Researcher: The target is a DinB family protein from Flavobacteriaceae: MLIQSLRNNLSENINLLHQLTNEEITLSFPELGNATIGEHMRHSIELLGSLLDNYENGLINYDKRKRDIMLQTDKTEAIKILEKYCFELDKPNKQLSLVHNCFSDTEMLETNYFRELIYNLEHCIHHQALIKVALHSLPHIRISDSFGIAPSTLEYRKQCAQ

The starting design is an 81-residue minibinder: SEDEIAALYADALVFLLRSDRGFRAALRELFGGDEERVSAFLADPARLRSLARRALKSVKSGDPDELEQEFRREFFRAALQ

Folding the sequences together gives this model.
Amino acid sequence: MLIQSLRNNLSENINLLHQLTNEEITLSFPELGNATIGEHMRHSIELLGSLLDNYENGLINYDKRKRDIMLQTDKTEAIKILEKYCFELDKPNKQLSLVHNCFSDTEMLETNYFRELIYNLEHCIHHQALIKVALHSLPHIRISDSFGIAPSTLEYRKQCAQ
Amino acid sequence: SEDEIAALYADALVFLLRSDRGFRAALRELFGGDEERVSAFLADPARLRSLARRALKSVKSGDPDELEQEFRREFFRAALQ
């Protein structure tokens, strides 16, 4: 269920990227505080990449993720990495160490893969919600009703629709 | 409007920070392990929106990486007071 929820989320992002041009993903939106759709997409991809790329060594540090400008300016590169991550998601749960940097302090926290997947799912959903605001200016784009909406919110809407 | 943009960004950043396990652990340590105080501090939307607005003013580029980092700083400063 968790793995499939995140695969569905990544598939929603892939579908969106197929509909956008590289010009549109680099366009600044006042509605996003002058950020671009590409910047939000790259940010989500790289946070998830910090988890997946470090699963084997077990040490997660989201603050040291590499920024790759191609992921925010070239839709083909973003789609490629999203497809790779869709494939890589289905891993067993395992104990991980999370490096936490708060101001000048560095601490190690115990966590596990499934807890970090939940965090990344929530993170991806919220950036989808921000992207959706910009999509009001791009009327040719078609996204699912679930885009940018948490699974628990969708379940509530189904119950109320009856 | 500029206020509507700030409110939207604030709401998104607030939700992300509530699920940020590292940041929540740091608050717990700051409050001496008082889980109720951590939860109450994270449940004050007016405070959190004010801090998000301050972060948005500091990071005029709108860069999501910088906004999240600056929001954590503003939030932690508020928790120290």

How does it sit?

Modeller: All structures and binding effects here come from prediction, not experiment. The binder's first helix lies along target H126, L130 and V133, and its second passes target H100 and L109. Binder D63, P64, D65 and E68 face a polar patch around target R42, H43 and R67.

Researcher: Take Y9M+D65T+R73Q+F76R. Y9 rests on target L130, F76 on target F103, and D65 pairs with target R42, R65 and R67. R73 has no steady partner. Does this affect binding?

Modeller: It seems to: predicted binding weakens sharply, and the binder's placement becomes uncertain. Threonine lacks the charge those arginines attract, though the other changes could also matter.

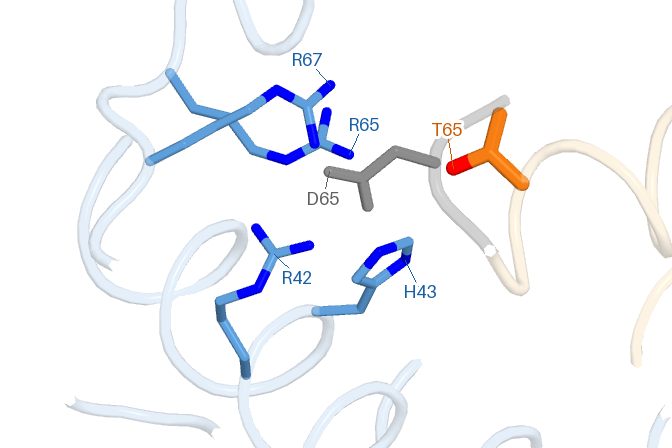
D65T near target R42, H43, R65 and R67, with the old side chain gray, the new one orange and target residues blue. Only one of the repeated predictions is pictured each time, with dashes for its possible hydrogen bonds; only those that persist from model to model count as bonds in the text.

Researcher: In S61K+P64K+E68A+R77I, S61 grazes target N34, P64 sits against target E39, H40 and H43, and E68 hydrogen-bonds to target H43 and H127. R77 has no lasting contact. Stronger or weaker?

Modeller: Much weaker, by prediction, with no reliable pose. Adding lysines and removing an acid near target arginines may be unfavorable.

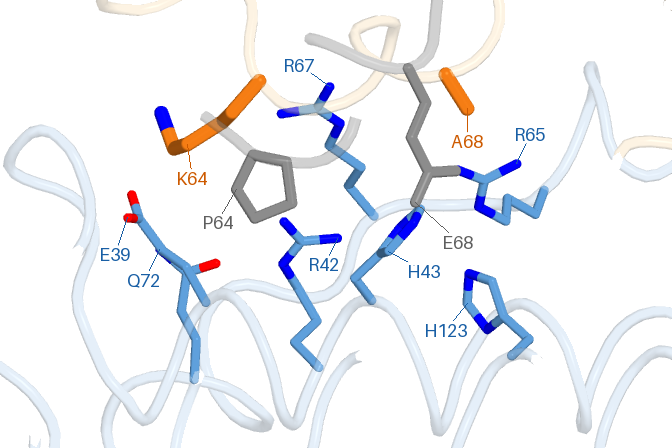
P64K and E68A, laid onto the earlier pose, near target E39, R42 and H43.

Researcher: S61D+D65W replaces that grazing serine and the arginine-paired aspartate. Would binding suffer?

Modeller: Yes, it is expected to, and the pose is unresolved. Tryptophan is bulky and uncharged, and an acid at 61 apparently cannot compensate.

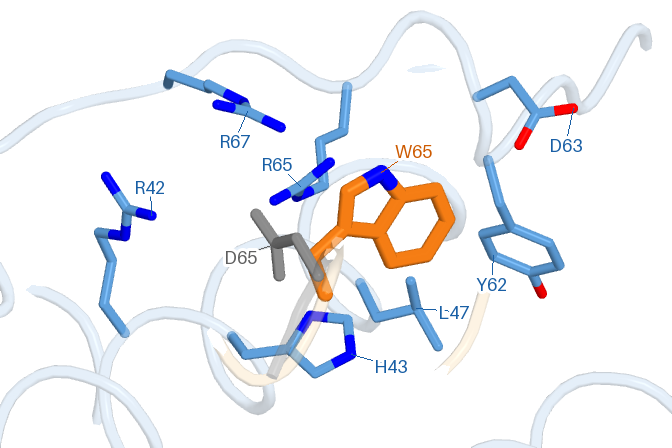
D65W among target R42, H43, R65 and R67.

Researcher: F15I+D65L+R73H alters F15, which lies on target H126, along with D65 and the unpartnered R73. Does it disrupt association?

Modeller: Yes, severely in the model, which finds no dependable placement. Leucine cannot form salt bridges either, though its effect isn't isolated.

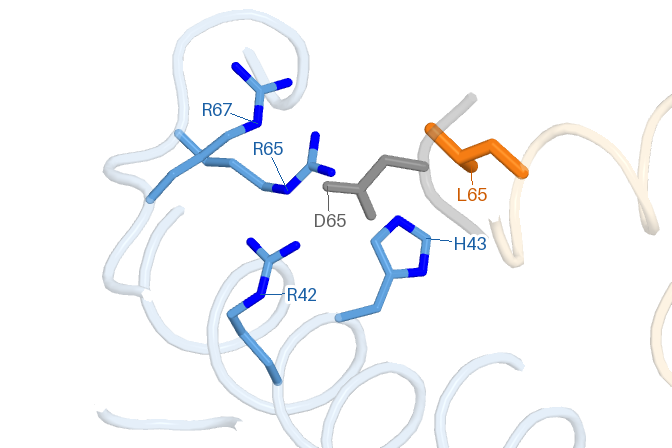
D65L beside target R42, H43, R65 and R67.

Researcher: F15I+F23L+E29T+F76K covers F15 on target H126, F23 brushing target H100, E29 near the like-charged target E107, and F76 on target F103. Worse or better?

Modeller: Worse, the prediction says, again without a trustworthy pose. Losing aromatic rings might cost packing, but the cause is unclear.

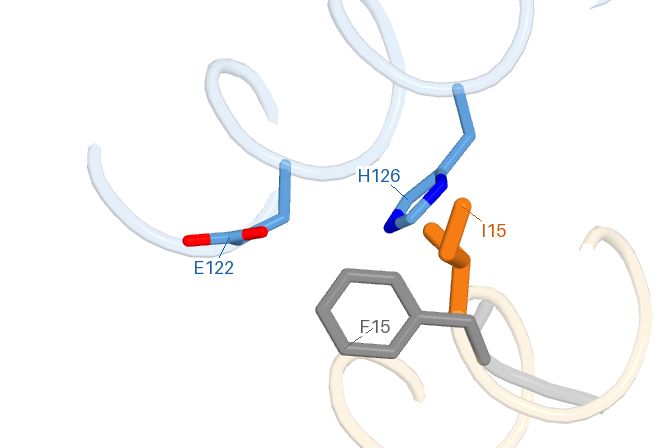
F15I, laid onto the earlier pose, near target E122 and H126.

Researcher: I5 touches target E31, and L8 target V133. Does I5R+L8E affect binding?

Modeller: It doesn't appear to in the prediction. R5 forms a salt bridge with target E31, and E8 hydrogen-bonds to target H136. Binder G22 loses its hydrogen bond to target H100, perhaps offsetting those gains. The starting design stays.

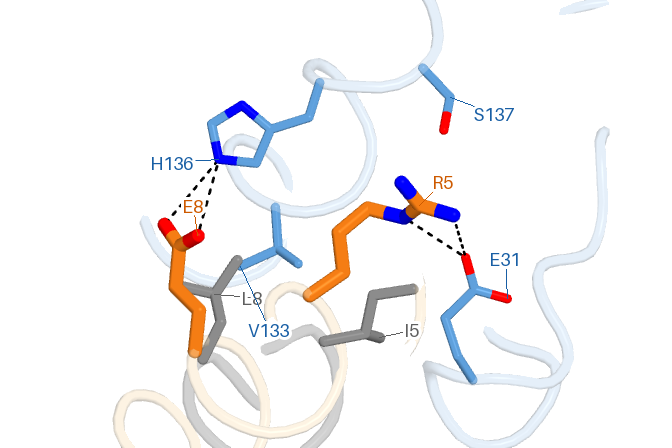
I5R and L8E near target E31, V133 and H136, with the old binder laid onto the new pose.

Researcher: I5R+A25L makes the same change beside target E31 and replaces A25, which rests on target L109. Stronger or weaker?

Modeller: Predicted stronger, making it the best design so far. R5 again pairs with target E31, while L25 only skims target E107. The binder shifts, bringing its A12 onto target A129 and its L13 onto target L130. The salt bridge and reseating may both help.

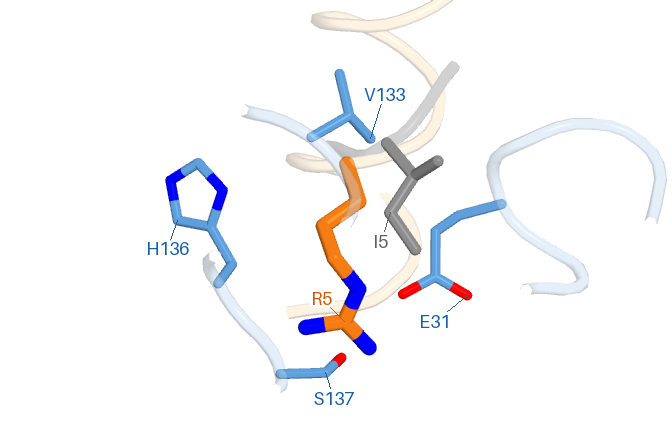
I5R near target E31, V133 and H136, with the old binder laid onto the new pose.

Researcher: On that design, L8 lightly touches target V133 and H136, A12 sits on target A129 and L130, G22 skims target H100 and C102, and F76 meets target F103. With L8E+A12L+G22R+F76K, would binding suffer?

Modeller: No, predicted binding improves greatly, and these changes carry forward. The pose shifts again. R22 reaches target Y62 and Y119, hydrogen-bonding to the latter, and L12 covers target A129 and L130. E8 lies against target V133, and K76 keeps target F103. Longer side chains at 12 and 22 plausibly fill empty space, though neither is tried alone.

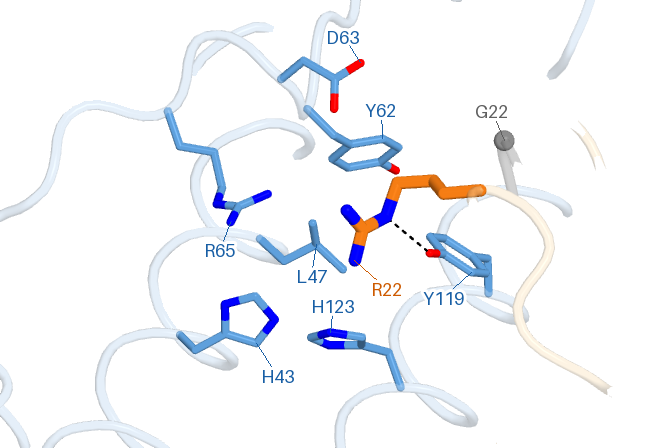
G22R near target Y62, D63, R65 and Y119, with the old binder laid onto the new pose.

Researcher: Neither S19 nor R47 now holds a steady target contact. Does S19E+R47V disrupt association?

Modeller: Yes, modelled association drops steeply. E19 just reaches target H126, V47 remains unpartnered, and binder R22 leaves target Y62. These contacts don't explain so large a loss.

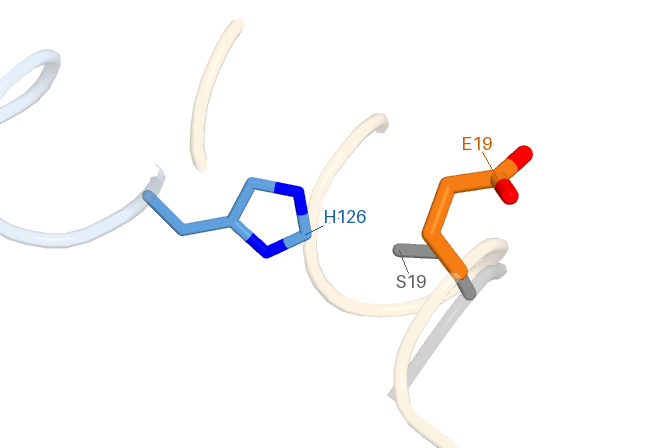
S19E beside target H126.

Researcher: F15 now only brushes target H126, L16 rests on it, and E29 hydrogen-bonds to target F103 and S104. Worse or better with F15W+L16W+E29H?

Modeller: Most likely better, so this becomes the best design so far by prediction. W15 hydrogen-bonds to target H126 and reaches target A129, while W16 spans target H126 and H127. H29 hydrogen-bonds to target D105. Broad rings probably suit the histidines, and removing an acid may suit the acidic loop, but the credit can't be divided.

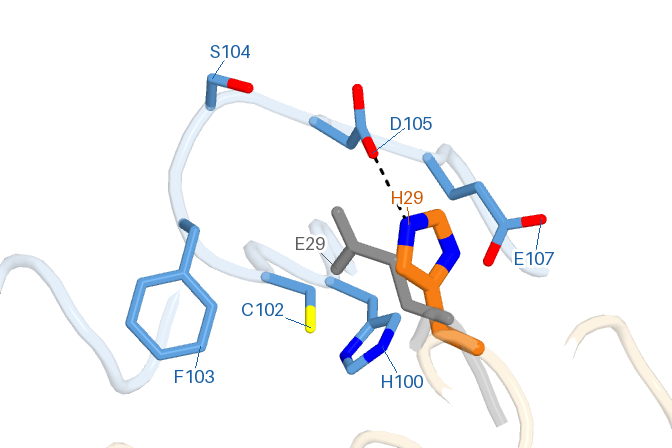
E29H near target C102, F103, S104 and D105.

Researcher: W16L+R22G+L25A restores starting residues. W16 covers target H126 and H127, R22 engages target Y62, D63 and Y119, and L25 now lies on target H100 and L109. Does binding change?

Modeller: It seems to: computed binding weakens greatly. L16 and A25 make only glancing contact, and G22 offers just a backbone hydrogen bond to target H100. The larger side chains appear to matter collectively.

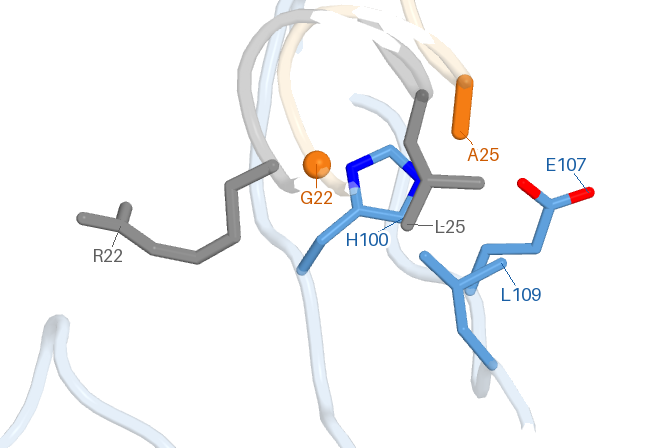
R22G and L25A near target H100, E107 and L109, with the old binder laid onto the new pose.

Researcher: Binder D63 pairs with target R42 and R67, P64 sits on target E39, H40 and H43, and D65 still holds the target arginines. Is D63K+P64H+D65E stronger or weaker than the best design so far?

Modeller: Far weaker, as modelled. K63 loses the salt bridges, H64 moves onto target H43 and H127, and E65 pairs only with target R67 while nearing the like-charged target E39. Charge and side-chain length may both matter here.

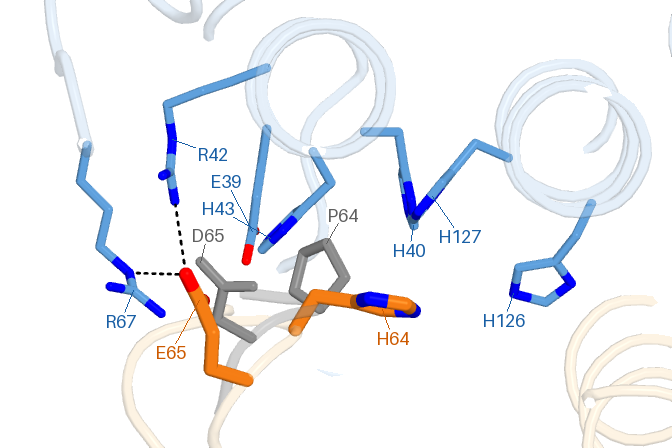
D65E and P64H near target E39, R42, H43 and R67.

Researcher: W16 covers the target histidines, L30 touches target C102 and F103, and E66 grazes target R67. Would binding suffer with W16S+L30I+E66Y?

Modeller: Yes, it is predicted to. Y66 hydrogen-bonds to target R67, but I30 keeps only target F103, and S16 scarcely reaches target H126. Binder W15 also loses its hydrogen bond there, as in the W16L variant, suggesting that W16 supports its neighbor.

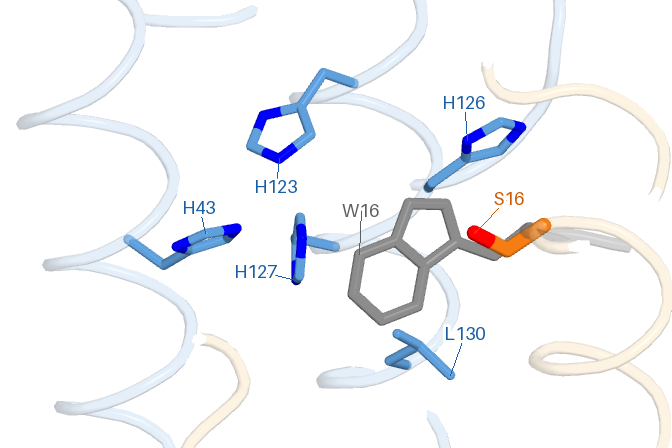
W16S near target H126, H127 and L130.

Researcher: E8 hydrogen-bonds to target H136, L13 rests on target L130, L25 on target H100 and L109, and P64 against target H43. Does E8S+L13F+L25I+P64R disrupt association?

Modeller: Yes, heavily in the prediction, leaving no credible pose. Arginine at 64 may be too large and positive for that patch, though any of these changes could contribute.

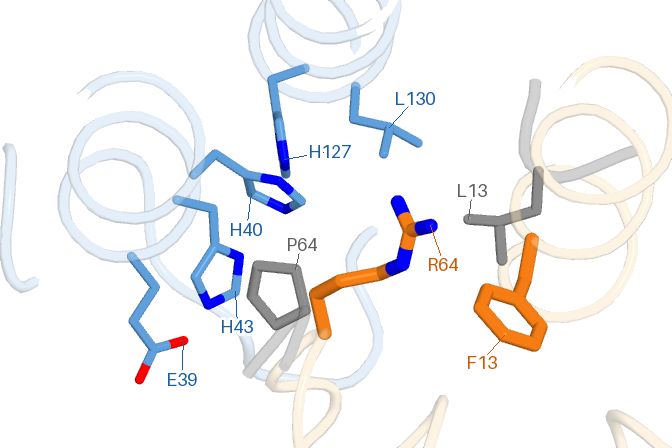
P64R and L13F near target E39, H40, H43 and L130.

Researcher: R22 engages target Y62, D63 and Y119, D65 the arginine cluster, and E68 now target R65. Worse or better with R22I+D65S+E68L?

Modeller: Much worse, the model suggests. I22 keeps only target Y119, S65 hydrogen-bonds to target R42, and L68 leans on target H43. None can form a salt bridge, which probably explains much of the loss.

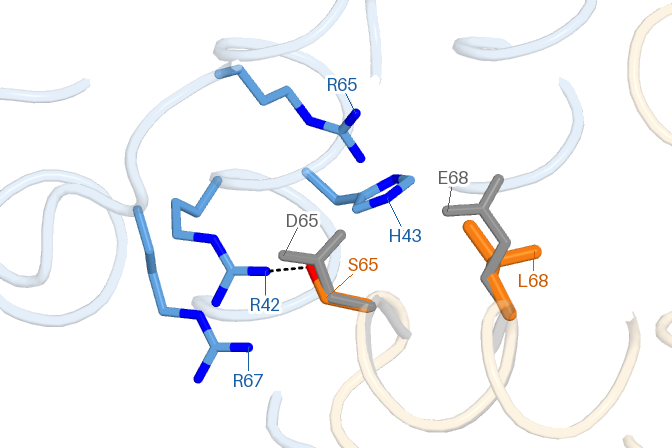
D65S and E68L near target R42, H43, R65 and R67.

Researcher: Which design is best overall?

Modeller: The one carrying I5R+L8E+A12L+F15W+L16W+G22R+A25L+E29H+F76K, predicted to bind far better than the start, with a confidently modelled interface: SEDERAAEYADLLVWWLRSDRRFRLALRHLFGGDEERVSAFLADPARLRSLARRALKSVKSGDPDELEQEFRREFKRAALQ

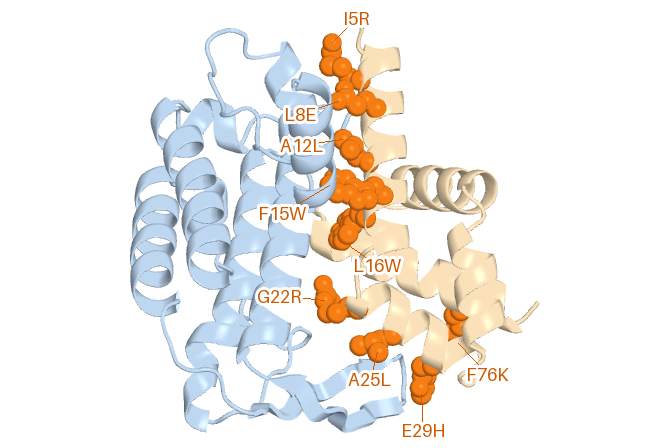
The final complex, with the target pale blue, the binder pale orange and changed side chains as orange spheres.

Researcher: What does this target want from a binder?

Modeller: The predictions favor short acids at binder 63 and 65 facing the target arginines, with proline between them and glutamate at 68. Along the first helix, they favor arginine at 5 for target E31, leucines at 12 and 13 on target L130, and tryptophans at 15 and 16 around target H126. The second helix does best with arginine at 22 reaching target Y62, D63 and Y119, leucine at 25 on target L109, and histidine at 29 beside target D105.

They disfavor replacing binder P64 or D65, adding positive charge there, or shrinking 16 and 22. Every variant combines changes, so these preferences remain inferences.